# Side-chain substitutions in a minibinder against a cupin protein

The site on this cupin domain-containing protein from Pseudomonadota poses a mixed chemical problem. Its strands present largely hydrophobic side chains, while the surrounding loops carry charges, prolines and backbone groups available for hydrogen bonding. A 70-residue minibinder has to accommodate both surfaces. All structures and binding effects described here are computed, not measured.

Target sequence: MHRVFSVGDQPWRNLRDLPGARGYEYKTISDESYTTAFNSELVRLQPGDHSVPHIEPWNHLLYFLSGSGEVTVEDRSWAVAEGTVCLVKAGERHSLRNPGPGDMVVFVVYDPPRLRDL

Starting binder sequence: MTKEEKKKLALEQGKEHADKYKEYTKEEVEALAKKYGKEDLVDIAKEMGIKDEFIYPVLAAVLVPIAYGI

In the starting model, the binder's first helix runs along the target's loops, and its terminal Ile70 sits in a pocket formed by target Tyr24, Val43, Leu62, Leu96 and Val108. All substitutions are in the binder. Each mutant is made from, and compared with, the parent sequence, meaning the best design so far.

## The terminal loop and the edge of the site

With histidine in place of Tyr36 and valine in place of Tyr68, predicted affinity decreases. Val68 still touches target His54 but loses the backbone hydrogen bond to target Arg114. His36 only grazes target Pro19, where the tyrosine had no steady contact, so position 68 seems the likelier cause.

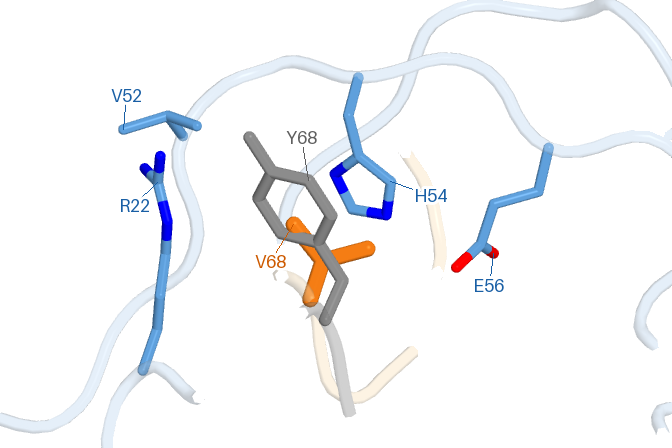
Valine in place of Tyr68, with the old side chain gray, the new one orange, and target Arg22, Val52, His54 and Glu56 blue. Dashes in these pictures mark polar contacts in a single prediction; the discussion ignores those that don't recur across predictions.

Leucine in place of Lys3, with glutamate in place of Lys6, is predicted to destabilize the complex severely. In the parent, Lys3 brushes target Leu118, while Lys6 forms a salt bridge with target Glu32 and rests on Leu115. The mutant cannot be placed reliably, but repulsion between the two glutamates is a plausible reason.

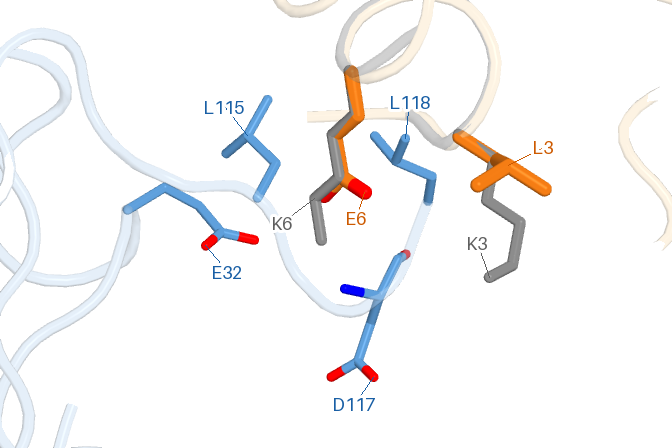
Glutamate in place of Lys6 and leucine in place of Lys3, overlaid on the parent's pose near target Glu32, Leu115 and Leu118.

Tyrosine in place of Ile66 and threonine in place of Ile70 are predicted to weaken binding. The mutant's position on the target is uncertain. Threonine would bring a hydroxyl into the hydrophobic pocket, which is probably costly, although the bulkier ring at position 66, where isoleucine only skims target Arg114, may contribute.

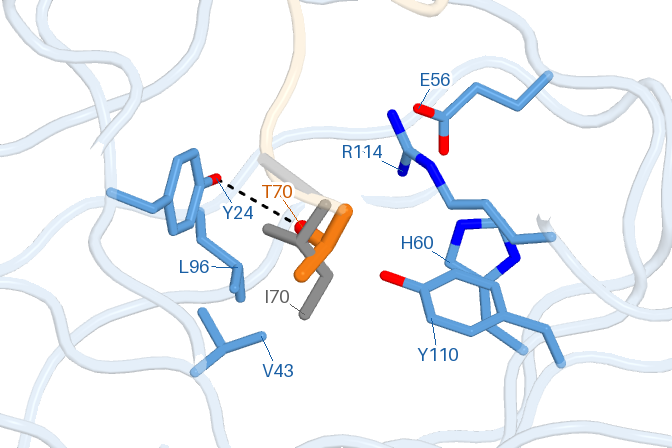
Threonine in place of Ile70, among target Tyr24, Val43, His60 and Leu96.

The modelled interface deteriorates sharply with alanine in place of Met1 and glutamate in place of Lys38. The parent's Met1 lies against target Glu32, and its Lys38 touches target Leu118 and hydrogen-bonds to that residue's backbone. Glutamate cannot donate such a bond, which may explain the loss, though no dependable structure of the mutant complex emerges.

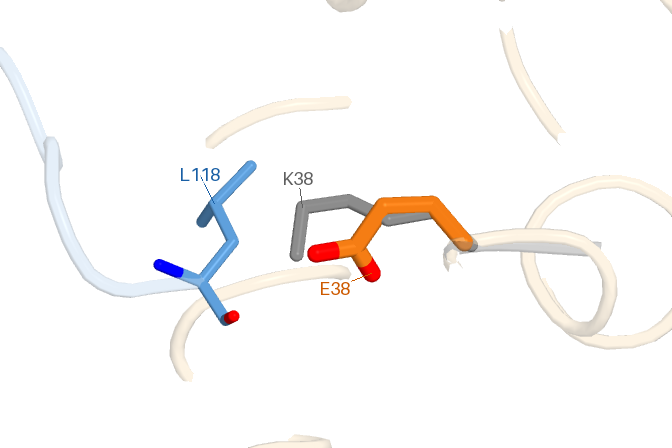
Glutamate in place of Lys38, overlaid on the parent's pose beside target Leu118.

## The first helix and the hydrophobic pocket

Phenylalanine in place of His17, with threonine in place of Val58, is predicted to strengthen binding. Phe17 keeps the histidine's contacts with target Pro57 and Ala90 and adds Gly91, a patch that plausibly suits a nonpolar ring. Binder position 58 has no steady target contact in either form, though its effect is not separated out. Both substitutions enter the parent sequence.

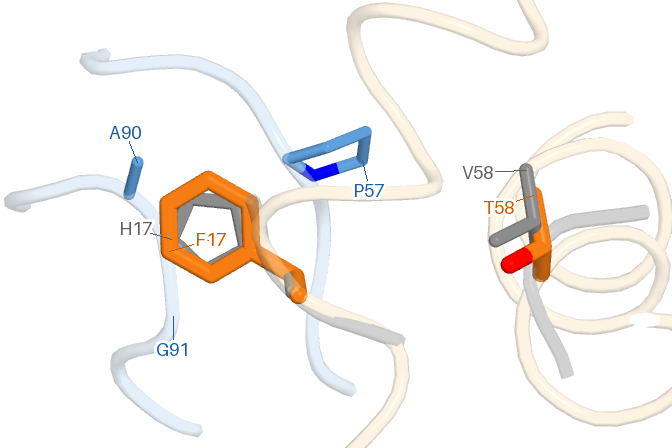
Phenylalanine in place of His17 and threonine in place of Val58, with target Pro57, Ala90 and Gly91.

Predicted affinity falls steeply for a mutant with asparagine in place of Phe17, leucine in place of Ile66 and valine in place of Ile70. Its binding mode is unresolved. The parent's Ile66 only grazes target Leu18, so the loss of nonpolar surface at the Pro57 patch and in the pocket of the target is the more likely explanation.

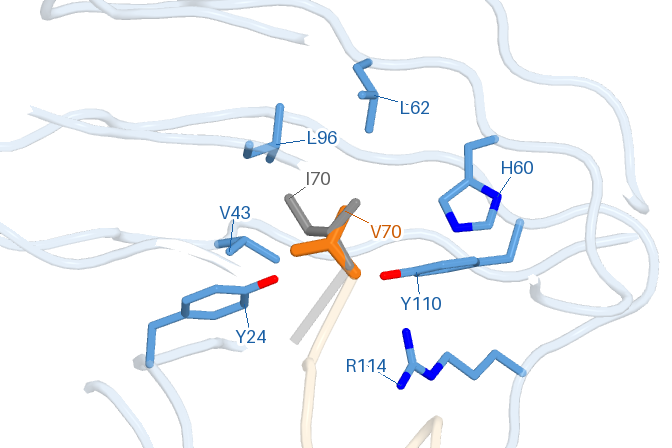
Valine in place of Ile70, near target Tyr24, Val43, Leu62 and Leu96.

Asparagine in place of Met1 and phenylalanine in place of Ile70 are predicted to weaken binding greatly. Asn1 gives up only a marginal contact with target Glu32. Phe70 retains target Tyr24 and Val43 but trades Leu62 and Val108 for Leu96, and binder Tyr68 and Gly69 lose their backbone hydrogen bonds to target Arg114 and Tyr110. The ring may be too large for the loop to seat properly.

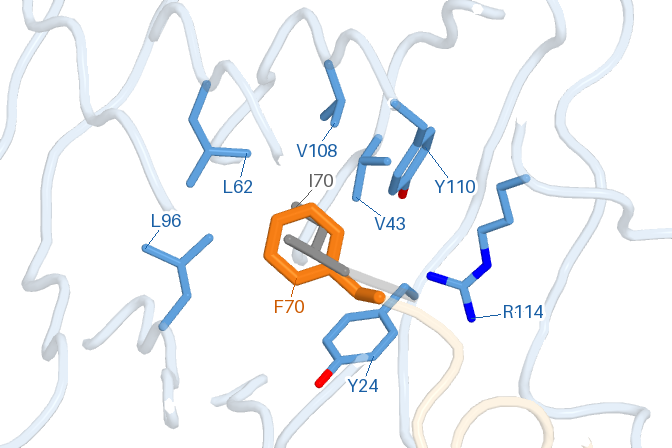
Phenylalanine in place of Ile70, with target Tyr24, Val43, Leu62, Leu96 and Val108.

With aspartate in place of Phe17 and valine in place of Ile70, the complex is predicted to be far less stable. No trustworthy arrangement is obtained. Judging from the parent, aspartate would put a charge against target Pro57 and Ala90 while valine would underfill the pocket, and either could be responsible.

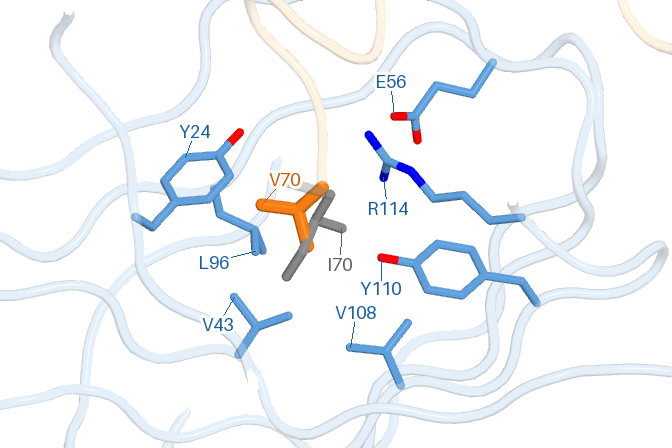
Valine in place of Ile70, beside target Tyr24, Val43, Leu96 and Val108.

## The loops around the pocket

Leucine in place of Lys20, with arginine in place of Tyr36, causes a large decrease in predicted affinity. Leu20 keeps target Ile55 but loses Gly91, and Arg36 exchanges packing against target Pro19 for a hydrogen bond to its backbone. Binder Lys6, Gln13 and Phe17 also lose contacts with target Leu115, Trp58 and Gly91, respectively, suggesting that the first helix sits less well.

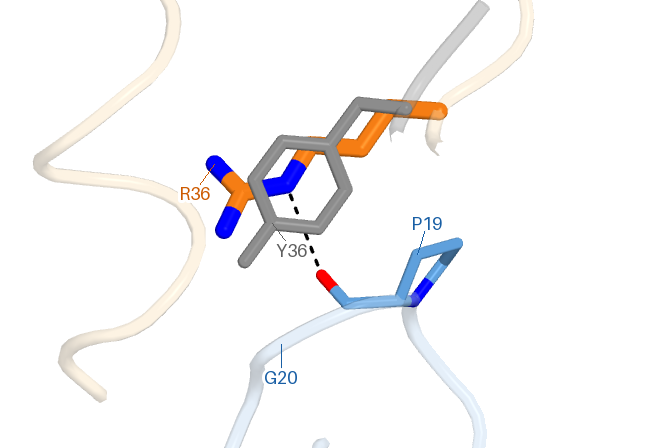
Arginine in place of Tyr36, next to target Pro19 and Gly20.

Proline in place of Lys20 and arginine in place of Tyr68 are predicted to destabilize the complex strongly. Arg68 adds a backbone hydrogen bond to target Arg116 but loses the ring's contact with Val52. Pro20 no longer reaches target Gly91, and binder Tyr21 stops packing against target Ile55. Proline lacks an amide hydrogen and may distort the helix here.

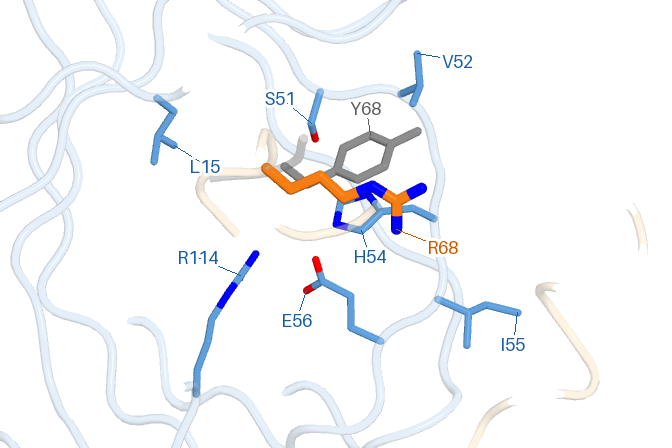
Arginine in place of Tyr68, near target Ser51, Val52, His54 and Arg114.

With leucine in place of Phe54 and alanine in place of Gly69, the modelled interface improves. Ala69 preserves the backbone hydrogen bonds to target Tyr110 and Arg116, adds one to Arg114, and now touches Tyr24 and Val43. Its methyl group probably fills a small gap and may stiffen the loop. Binder position 54 has no steady target contact before or after, while binder Lys35 and Tyr36 gain contact with target Leu18. Both substitutions are carried forward.

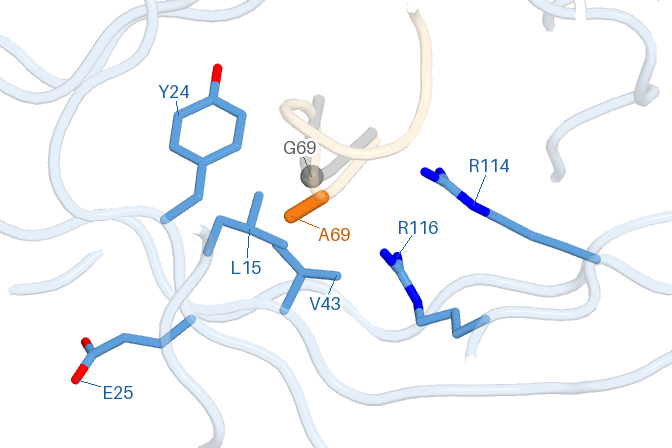
Alanine in place of Gly69, with target Tyr24, Val43, Arg114 and Arg116.

Asparagine in place of Phe17, with threonine in place of Tyr68, is predicted to weaken binding substantially. Asn17 holds target Pro57 but loses Ala90 and Gly91, and Thr68 holds target His54 but loses Ser51. New backbone hydrogen bonds from the terminal loop to target Arg116 and His94 apparently do not compensate for the missing rings.

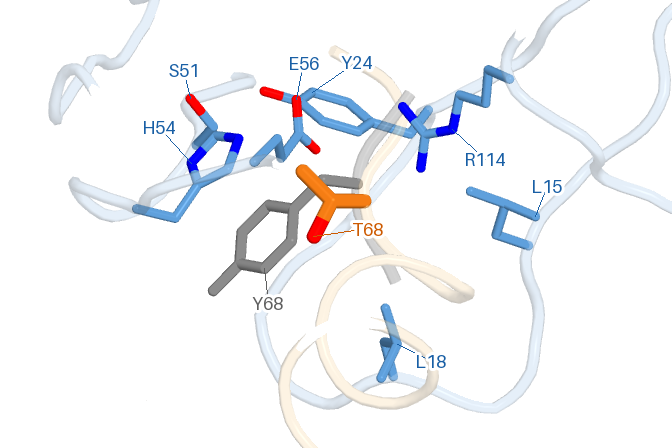
Threonine in place of Tyr68, beside target Ser51, His54, Glu56 and Arg114.

Predicted affinity drops sharply with aspartate in place of Phe17 and glycine in place of Ala69. The mutant has no reliably defined placement. It presumably suffers from a carboxylate facing target Pro57 and Ala90, from losing the methyl group against target Tyr24 and Val43, or from both.

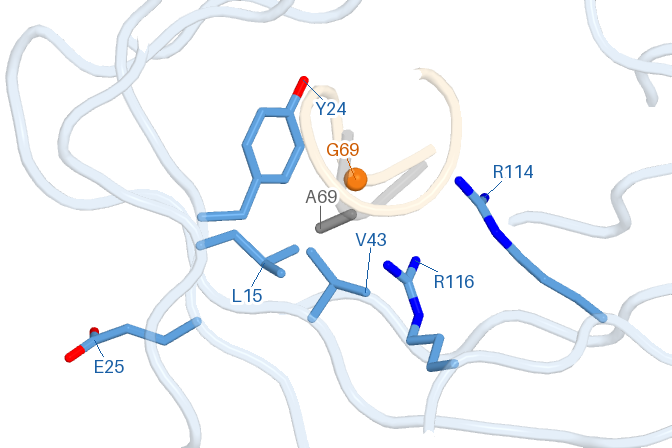
Glycine in place of Ala69, near target Tyr24, Val43, Arg114 and Arg116.

## Contacts along the first helix

A mutant with asparagine in place of Phe17 and leucine in place of Ile66 is predicted to bind much more weakly. Asn17 again retains only target Pro57, whereas Leu66 gives up just faint contacts with target Leu15 and Arg114. This points toward position 17, although the leucine is never tested alone.

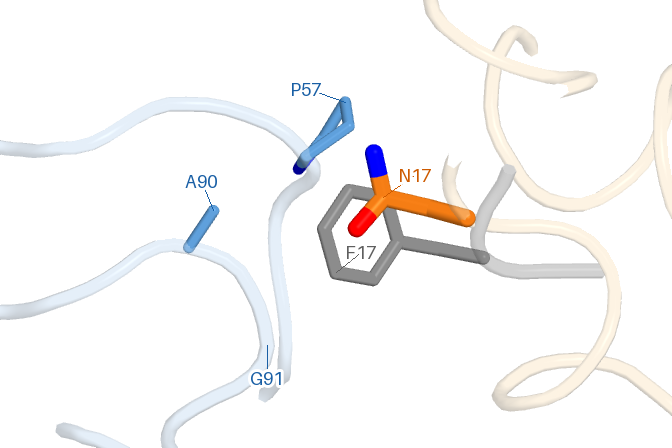
Asparagine in place of Phe17, with target Pro57, Ala90 and Gly91.

Glutamate in place of Lys20 and isoleucine in place of Leu32 make the modelled interface deteriorate greatly. The parent's Lys20 lies against target Ile55 and Gly91 and hydrogen-bonds to the Gly91 backbone. Glu20 cannot donate that bond and scarcely reaches Ile55, and binder Lys3, Lys6 and Tyr21 also lose packing contacts. Neither residue at binder position 32 engages the target steadily, so the glutamate is the likelier cause.

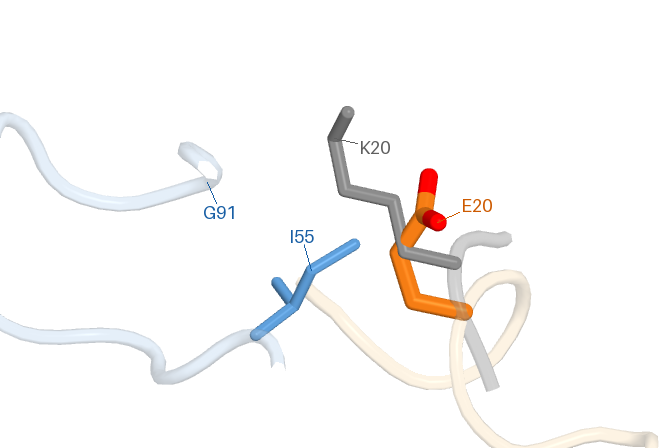
Glutamate in place of Lys20, beside target Ile55 and Gly91.

With glutamate in place of Tyr21 and isoleucine in place of Tyr68, predicted affinity decreases by a wide margin. Tyr21 both rests on target Ile55 and hydrogen-bonds to its backbone, whereas Glu21 merely brushes it. Ile68 keeps the contacts with target His54 and Arg114 but loses Ser51. The removal of either ring could contribute.

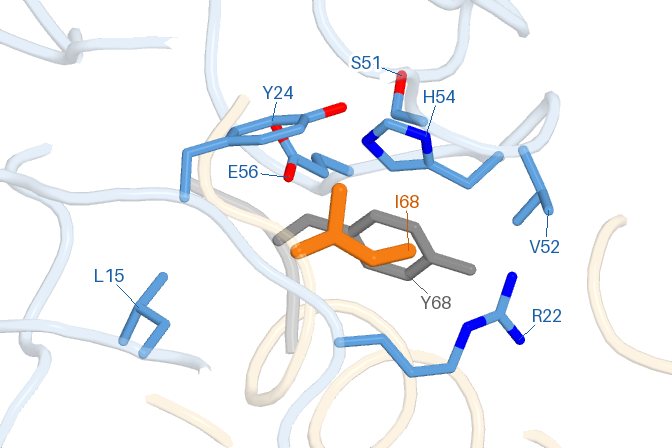
Isoleucine in place of Tyr68, near target Ser51, Val52 and His54.

Arginine in place of Lys6, with aspartate in place of Lys20, is predicted to destabilize the complex. In the current parent, Lys6 touches only target Leu115, and Arg6 adds a salt bridge to target Glu32 and a hydrogen bond to the Asp117 backbone. Asp20 keeps target Ile55 but loses both packing and hydrogen bonding with Gly91, which may outweigh those gains.

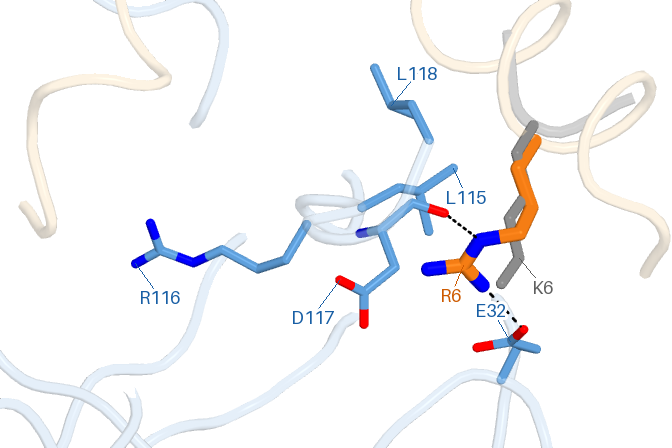
Arginine in place of Lys6, with target Glu32, Leu115 and Asp117.

Arginine in place of Lys6, glutamate in place of Asp43 and methionine in place of Ile66 are together predicted to stabilize the complex. Arg6 again adds contacts with target Glu32 and Asp117, this time with binder Lys20 intact. Binder position 43 has no steady target contact in either form, and Met66 grazes target Leu18 as well as Leu15 and Arg114. The arginine's several hydrogen-bond donors offer the most plausible explanation, but its effect is not isolated. All three substitutions are retained.

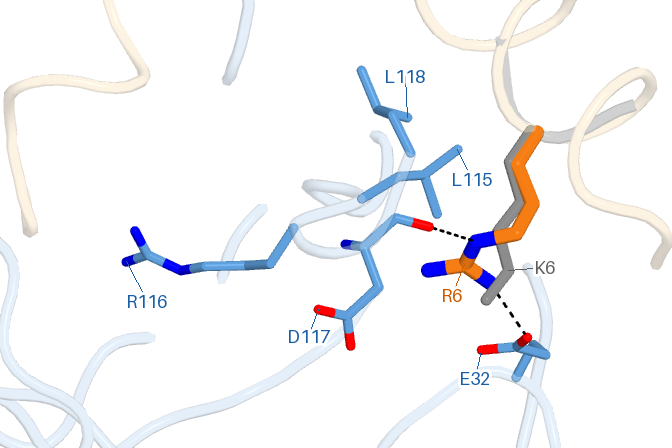
Arginine in place of Lys6, alongside target Glu32, Leu115, Asp117 and Leu118.

## The interface as a whole

This mutant is the best design overall, with a confidently modelled interface and far stronger predicted binding than the starting sequence. It differs from the start by Arg6, Phe17, Glu43, Leu54, Thr58, Met66 and Ala69.

Final binder sequence: MTKEERKKLALEQGKEFADKYKEYTKEEVEALAKKYGKEDLVEIAKEMGIKDELIYPTLAAVLVPMAYAI

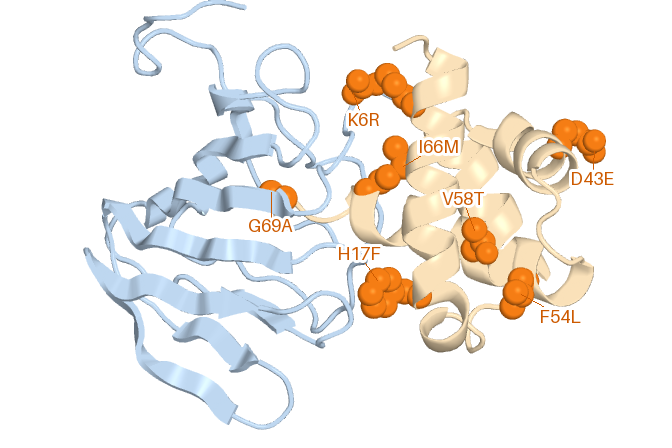
The final complex, with the target pale blue, the binder pale orange and the side chains that differ from the start as orange spheres.

Because the substitutions come in groups, preferences at single positions remain inferences. In the binder's terminal loop, the predictions favor tyrosine at 68 against target Ser51 and His54, alanine at 69 against target Tyr24 and Val43, and isoleucine at 70 in the hydrophobic pocket. The backbone of this loop hydrogen-bonds to target His54, Tyr110, Arg114 and Arg116.

Along the first helix, they favor a positive residue at 6 facing target Glu32, a nonpolar ring at 17 over target Pro57, Ala90 and Gly91, and lysine at 20 and tyrosine at 21 beside target Ile55. The contact between Lys20 and target Gly91 is absent from the final model, so it cannot fully explain the preference for lysine. Binder Lys38 holds target Leu118, and binder Gln13 and Pro65, which are never varied, meet target Trp58.

The predictions argue against acidic residues at binder positions 6, 17, 20, 21 and 38, asparagine at 17, leucine or proline at 20, removing the ring at 68, and anything smaller, more polar or bulkier than isoleucine at 70.